The target was nucleoside 2-deoxyribosyltransferase.

Target sequence: MSLLRPKKIYLAGGIHGLSEVQASEWRSYAAMMLMRHGMEVIDPLRGRRAADGYYNGASYNPAEIVLRDKNDILTSDAVLAEYTDPHRNYAGTSMEILFAYEHMKPVVVWSQYADSYWIRYHATIILPTLDDCIKFLANFW

Starting binder: MSLSSSSRFSNVFEGAERLIEMMVDAKLETAAEERGEDGEITEEDVRRAEEEVEETLDEPAESVRERQ

The predicted pose of the binder on its target:
């Protein structure tokens, strides 16, 4: 009998300066859908608190957050990266996409607007809707 | 639909080759895990993985095609 281990998907995307809804709602949905497909998620929001409904840096040590996020990517099987708002600062997400690429992790980018040559080069694929990204990941392996 | 898939592969040759290779490797990893031992990956396994990758890219790729 073979045992298929659940693939783990890291949920990259905007956090800093976003409302709880903006950062967590899509991650909750993605987690539910990915788990229905027999996968697991690594959610960087786990254990973090929104202050007055917003995520900000005032209550946490950047080094601890960044090092945990890098370790989460290293232990994942792939990255799903939210990149949907053309006016949002995705500096952290872009660095995570690069880090994942350099460590041979597939990176699925959720975006209709990611036009940077840096993102296009490092992304495994860019898809316009979250459901497309989830379906792609569910059929990757 | 199939013509769109063929055109899409042609249009993203530089990135598509890497994507296809990664997906085929992932499918073969699953096949090996299902056997649970040193079972050899056969030419049939590779052919089936390639077919599955083609099907997968054909279904969700309509939006990707528009970005080329």
């Amino acid at each position: 009998m073979s045992l298929l281990r659940p693939k783990k998907i890291y949920l990259a995307g905007g956090i800093h300066g976003l409302s709880e809804v903006q950062a967590s709602e899509w991650r909750s949905y993605a987690a539910m859908m990915l788990m229905r497909h027999g996968m697991e998620v690594i959610d960087p929001l786990r254990g973090r608190r929104a202050a007055d409904g917003y995520y900000n840096g005032a209550s946490y040590n950047p080094a601890e957050i960044v090092l945990r996020d890098k370790n989460d990517i290293l232990t994942s099987d792939a990255v799903l990266a939210e990149y949907t708002d053309p006016h949002r600062n995705y500096a952290g997400t872009s660095m995570e996409i690069l880090f994942a690429y350099e460590h041979m992790k597939p990176v699925v980018v959720w975006s209709q607007y990611a036009d940077s040559y840096w993102i296009r080069y490092h992304a495994t694929i860019i898809l316009p809707t979250l459901d497309d990204c989830i379906k792609f990941l569910a059929n990757f392996w | 639909m199939s013509l769109s898939s063929s055109s899409r592969f042609s249009n993203v040759f530089e990135g598509a080759e890497r994507l296809i290779e990664m997906m085929v490797d992932a499918k073969l990893e699953t096949a090996a895990e299902e056997r649970g031992e040193d079972g050899e990956i056969t030419e049939e396994d590779v052919r089936r993985a390639e077919e599955e990758v083609e099907e997968t890219l054909d279904e969700p790729a309509e939006s990707v095609r528009e970005r080329q």

All structures and binding effects described here were computed, not measured.

The first candidate combined E14P, in a binder loop, with R67H, in helix 3. Neither original residue touched the target consistently. Together, the edits greatly tightened predicted binding, and this candidate became the template for further edits. H67 rested on target P128, while binder T56 and P60 gained contacts with target N139 and F136, respectively. P14 made no lasting contact. A stiffer loop or a better seated helix 3 could explain the gain.

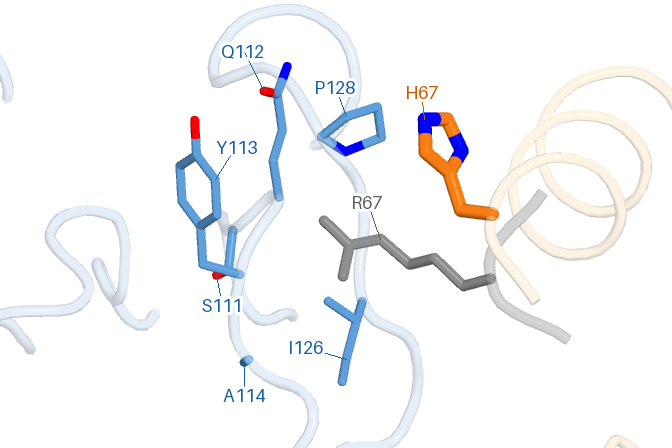
R67H near target Q112, I126 and P128, with the old side chain gray, the new one orange and target residues blue. These views use one predicted model apiece and draw its polar contacts as dashes; a bond that most other predictions lack is treated as absent in the text.

M23Y and A26Y changed helix 2, where M23 lay against target F136 and F140, and A26 against F140 and W141. Next to the template, this candidate was predicted to bind far worse. It had no reliable placement on the target, possibly because this aromatic patch lacked room for two tyrosines.

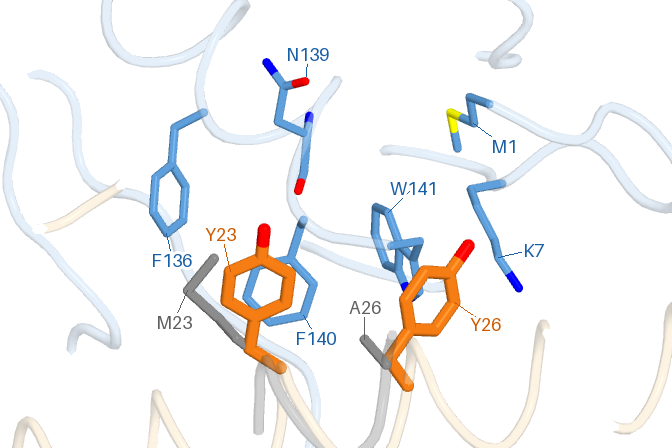
M23Y and A26Y overlaid on the template's pose, beside target F136, F140 and W141.

M23P replaced the same methionine, alongside E34N at a helix 2 position that grazed the target's N-terminus. Given these edits, the binder was expected to bind far worse. Again, no trustworthy bound arrangement emerged. Proline lacks the backbone hydrogen that holds a helix together, so it may have distorted helix 2 while also removing methionine's packing.

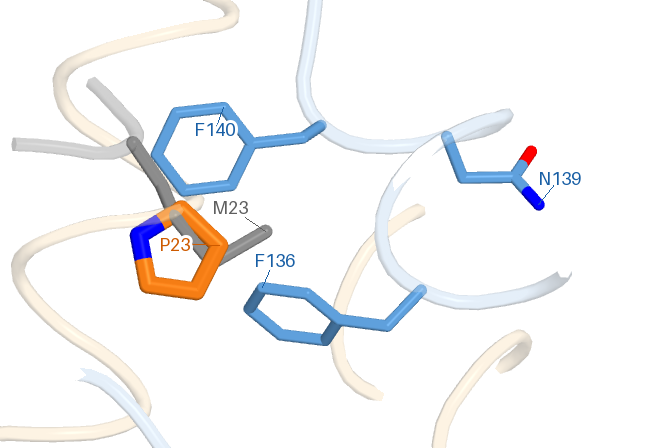
M23P beside target F136, N139 and F140.

L19Y altered a helix 2 leucine nestled against target T124, I125 and F136. On its own, the edit sharply loosened predicted binding. The binder's position became uncertain, suggesting that a rigid, hydroxyl-bearing ring fitted poorly into the leucine's space.

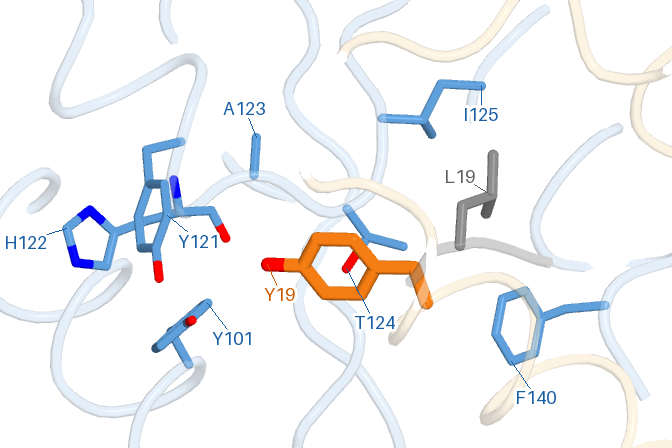
L19Y overlaid on the template's pose, near target Y101, T124 and I125.

G15N changed a loop glycine with no stable contact, and P60Y a helix 3 proline touching target F136. Compared with the template, the candidate bound better in the prediction, and both edits were kept. N15 hydrogen-bonded to the backbone of target Y121. Y60 met target L127, D132, K135 and F136, and bonded to the F136 backbone. Binder F13, P14 and S63 also gained contacts, though binder E59 lost its salt bridge to target K135. Either edit could have driven the gain.

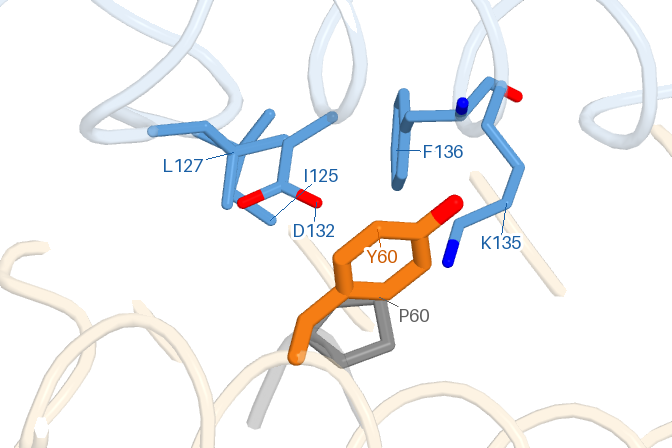
P60Y among target L127, D132, K135 and F136.

N15G and H67R restored two starting residues, replacing the asparagine bonded to target Y121 and the histidine lying against target Q112, P128 and T129. With these reversions, the binder was expected to bind worse. G15 lost the hydrogen bond, whereas R67 still touched target P128 and bonded to the Q112 backbone. The lost loop anchor was a plausible cause, though neither edit was tested alone.

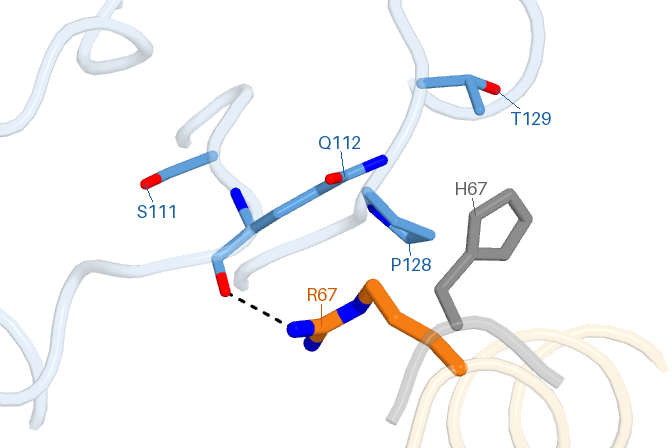
H67R near target Q112, P128 and T129.

E52Q removed a charge from a helix 3 position with no regular target partner. Built into the template, it left predicted binding about the same and was not kept. Q52 also stayed clear of the target, which probably explained the indifference.

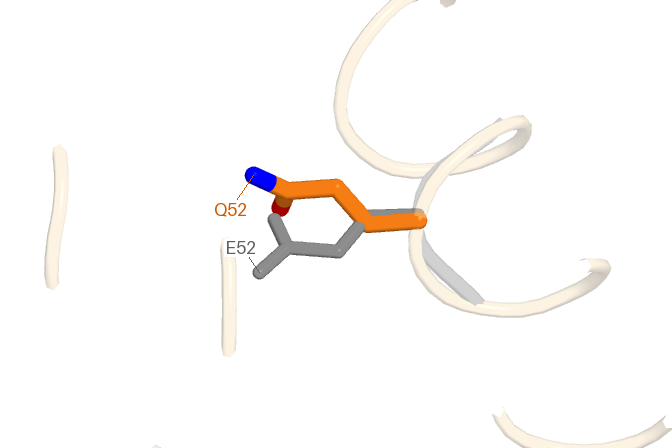
E52Q, with no target residue close enough to draw.

R18E and T30Q changed helix 2 residues that leaned on target Y101 and W141, respectively. Beside the template, the candidate was modelled as binding far worse. Q30 still reached W141, but E18 only brushed Y101, and binder E29 lost its salt bridge to target K7. Arginine's flat, positive tip suits an aromatic face, so the charge reversal was the likelier cause.

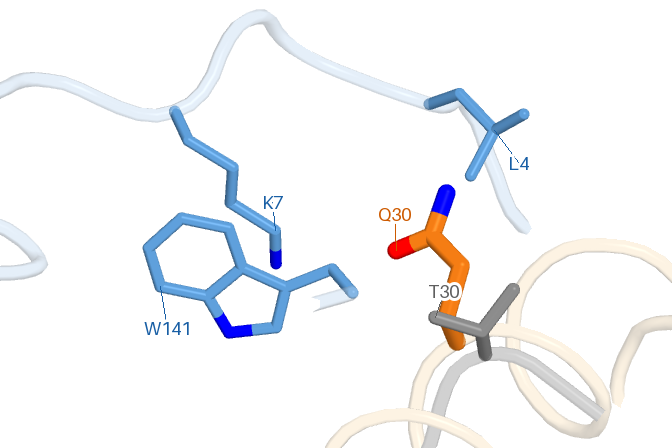
T30Q near target L4, K7 and W141.

Y60A trimmed the binder tyrosine that spanned target L127, D132, K135 and F136. Given alanine, the binder was predicted to bind better, and it became the template. A60 scarcely reached target L127, but binder E59 regained its salt bridge to target K135. The tyrosine's many contacts were evidently dispensable. Alanine may have favored the helix and left room for the charged pair.

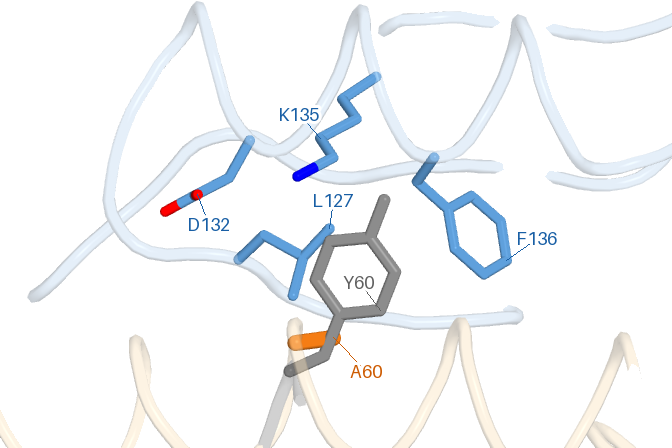
Y60A beside target L127, D132, K135 and F136.

L19M exchanged the binder leucine on target T124, I125 and F136 for another nonpolar residue. The edit roughly preserved predicted binding and was not adopted. M19 held on to T124 and I125 but not F136, suggesting that a flexible chain of similar size was an adequate substitute.

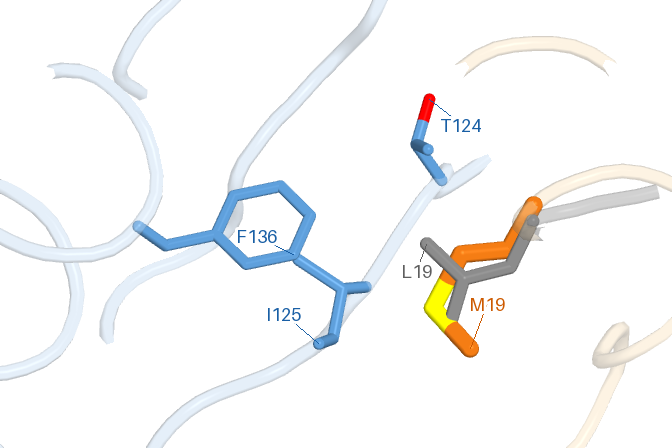
L19M against target T124, I125 and F136.

T30N changed a helix 2 residue that skimmed target L4 and W141, and E50R a helix 3 residue outside the interface. Relative to the template, the candidate was predicted to bind about equally well, so the template stood. N30 settled more closely against L4 and W141, apparently to little benefit, and R50 found no partner.

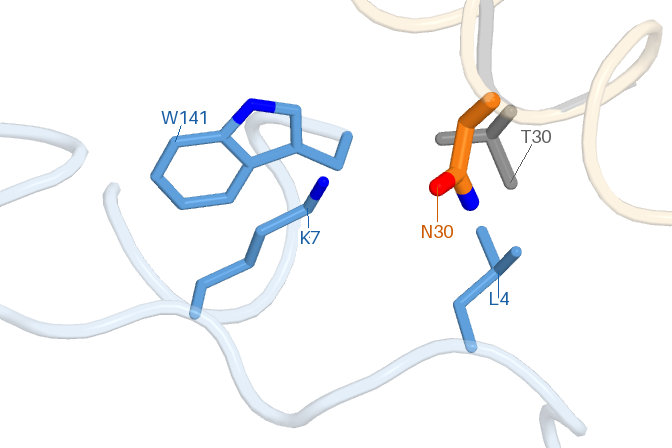
T30N near target L4, K7 and W141.

P14L replaced the loop proline touching target R120. It came with K27Y, at a helix 2 lysine that lay along target W141 and hydrogen-bonded to the N139 backbone. With both, the binder was expected to bind far worse. L14 still touched R120, but Y27 lost both lysine contacts and merely grazed target F140. Losing that anchor, or the proline's rigidity, may have been responsible.

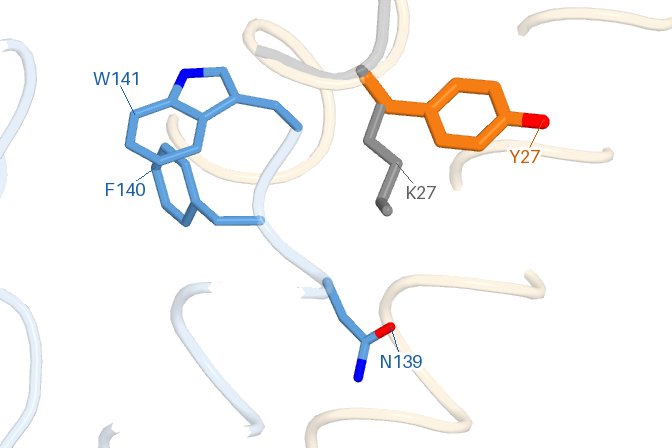
K27Y beside target N139, F140 and W141.

L19W enlarged the leucine on target T124, I125 and F136, while E34I replaced a glutamate touching target L4. In the template, these edits greatly weakened modelled binding. W19 kept T124 but traded I125 and F136 for target Y101, K105 and P106, and I34 lost contact. As with tyrosine, the ring seemed too bulky for the leucine's site.

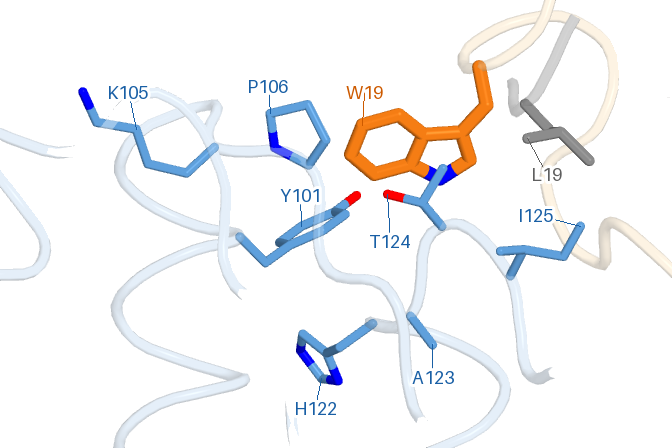
L19W among target Y101, K105, P106 and T124.

A26I and K27R changed neighbors in helix 2: the alanine against target F140 and W141, and the lysine engaging N139 and W141. Against the template, the candidate was predicted to bind worse. I26 kept alanine's partners, and R27 kept the N139 bond but left W141. Binder R18 also left target Y101, and binder L19 left target F136, hinting that the larger side chains had shifted the helix.

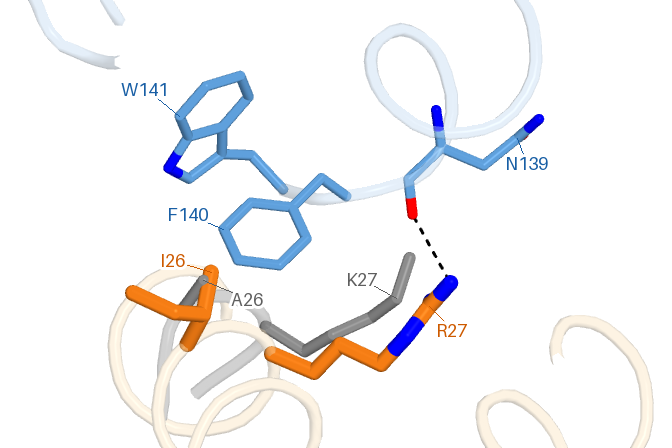
A26I and K27R beside target N139, F140 and W141.

F13V shrank a loop residue resting on target I125, and S63P replaced a helix 3 serine hydrogen-bonded to target D132. So edited, the binder was expected to bind far worse. V13 still met I125, while P63 touched target P128 and D132 without the hydrogen bond. Proline may also have bent the helix, although valine's share remained unknown.

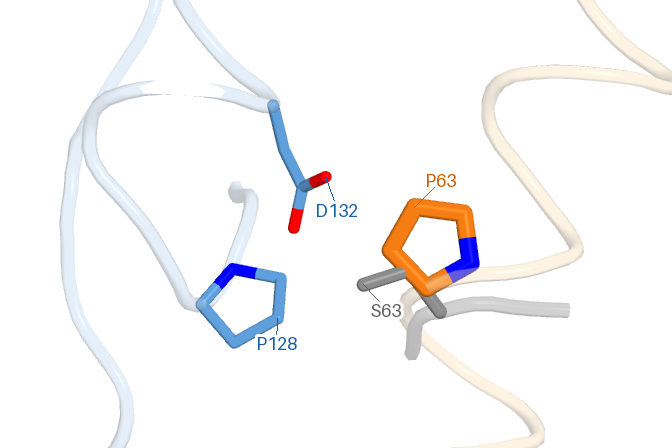
S63P near target P128 and D132.

T30R and V64Y enlarged two lightly engaged binder residues, T30 near target L4 and W141, and V64 near I126, L127 and P128. Introduced together, they loosened predicted binding. R30 pressed against L4 and W141, while Y64 only brushed I126 and P128. These contacts did not explain the decline.

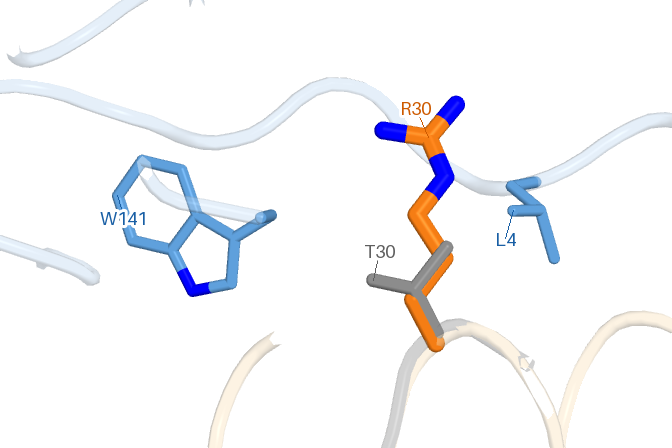
T30R beside target L4 and W141.

R18E and L19N changed the binder arginine on target Y101 and the leucine on target T124, I125 and F136. Next to the template, the candidate bound far worse in the model. E18 hardly reached Y101, and N19 bonded to the T124 backbone but lost I125 and F136. The new hydrogen bond apparently could not make up for the packing lost at both positions.

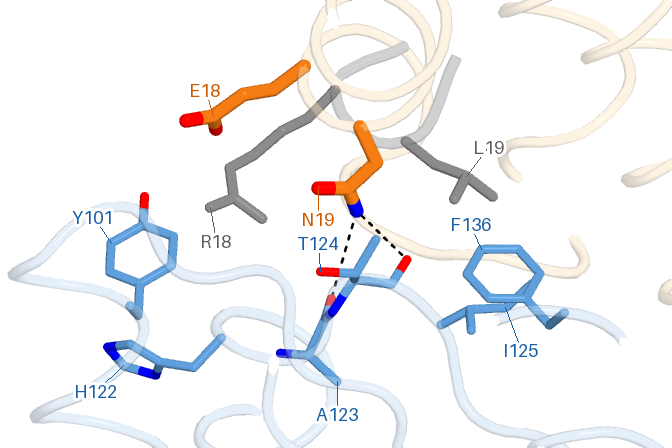
L19N and R18E near target Y101, T124, I125 and F136.

S6A altered a helix 1 serine that had no persistent target contact. Given this edit, the binder was expected to bind much as before, and the template was retained. A6 likewise stayed off the target, probably leaving it little to influence.

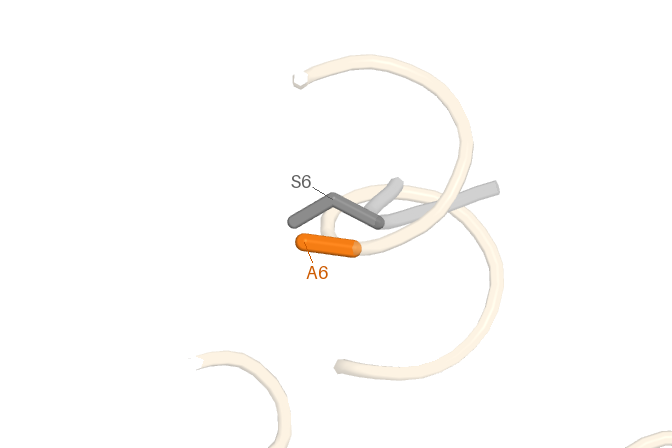
S6A, with no target residue near enough to show.

The best design overall carried E14P, G15N, P60A (by way of tyrosine) and R67H, and was predicted to bind far better than the starting binder.

Final binder: MSLSSSSRFSNVFPNAERLIEMMVDAKLETAAEERGEDGEITEEDVRRAEEEVEETLDEAAESVREHQ

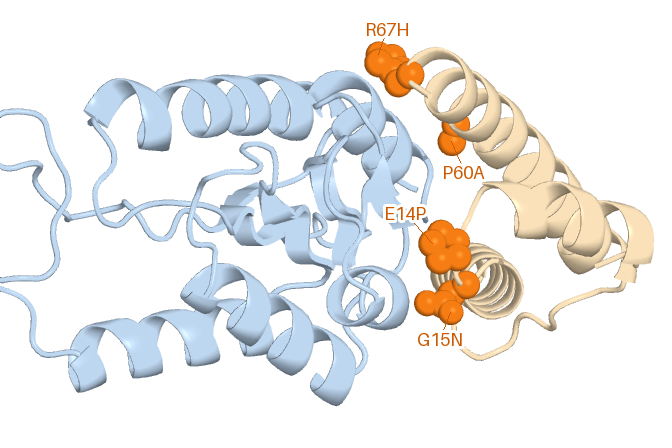
The final complex, with the target pale blue, the binder pale orange and side chains that differ from the start as orange spheres.

The predictions favored a binder built around helix 2: R18 on target Y101, leucine or methionine at 19 against target T124 and I125, and M22 on target P106. Binder M23 and a small A26 covered the target's aromatic F136, F140 and W141, while binder K27 bonded to the backbone of target N139.

Around this core, they favored a binder loop with F13 on target I125, P14 on target R120, and an N15 amide reaching the target backbone at R120 and Y121. Helix 3 did best with alanine at 60, an acidic E59 facing target K135, an S63 hydroxyl for target D132, and H67 against target Q112 and P128.

The predictions disfavored aromatic bulk at binder position 19. On the less certain evidence of paired edits, they also disfavored a negative charge at 18, asparagine at 19, larger residues at 23, 26 and 27, and proline at helical positions 23 and 63.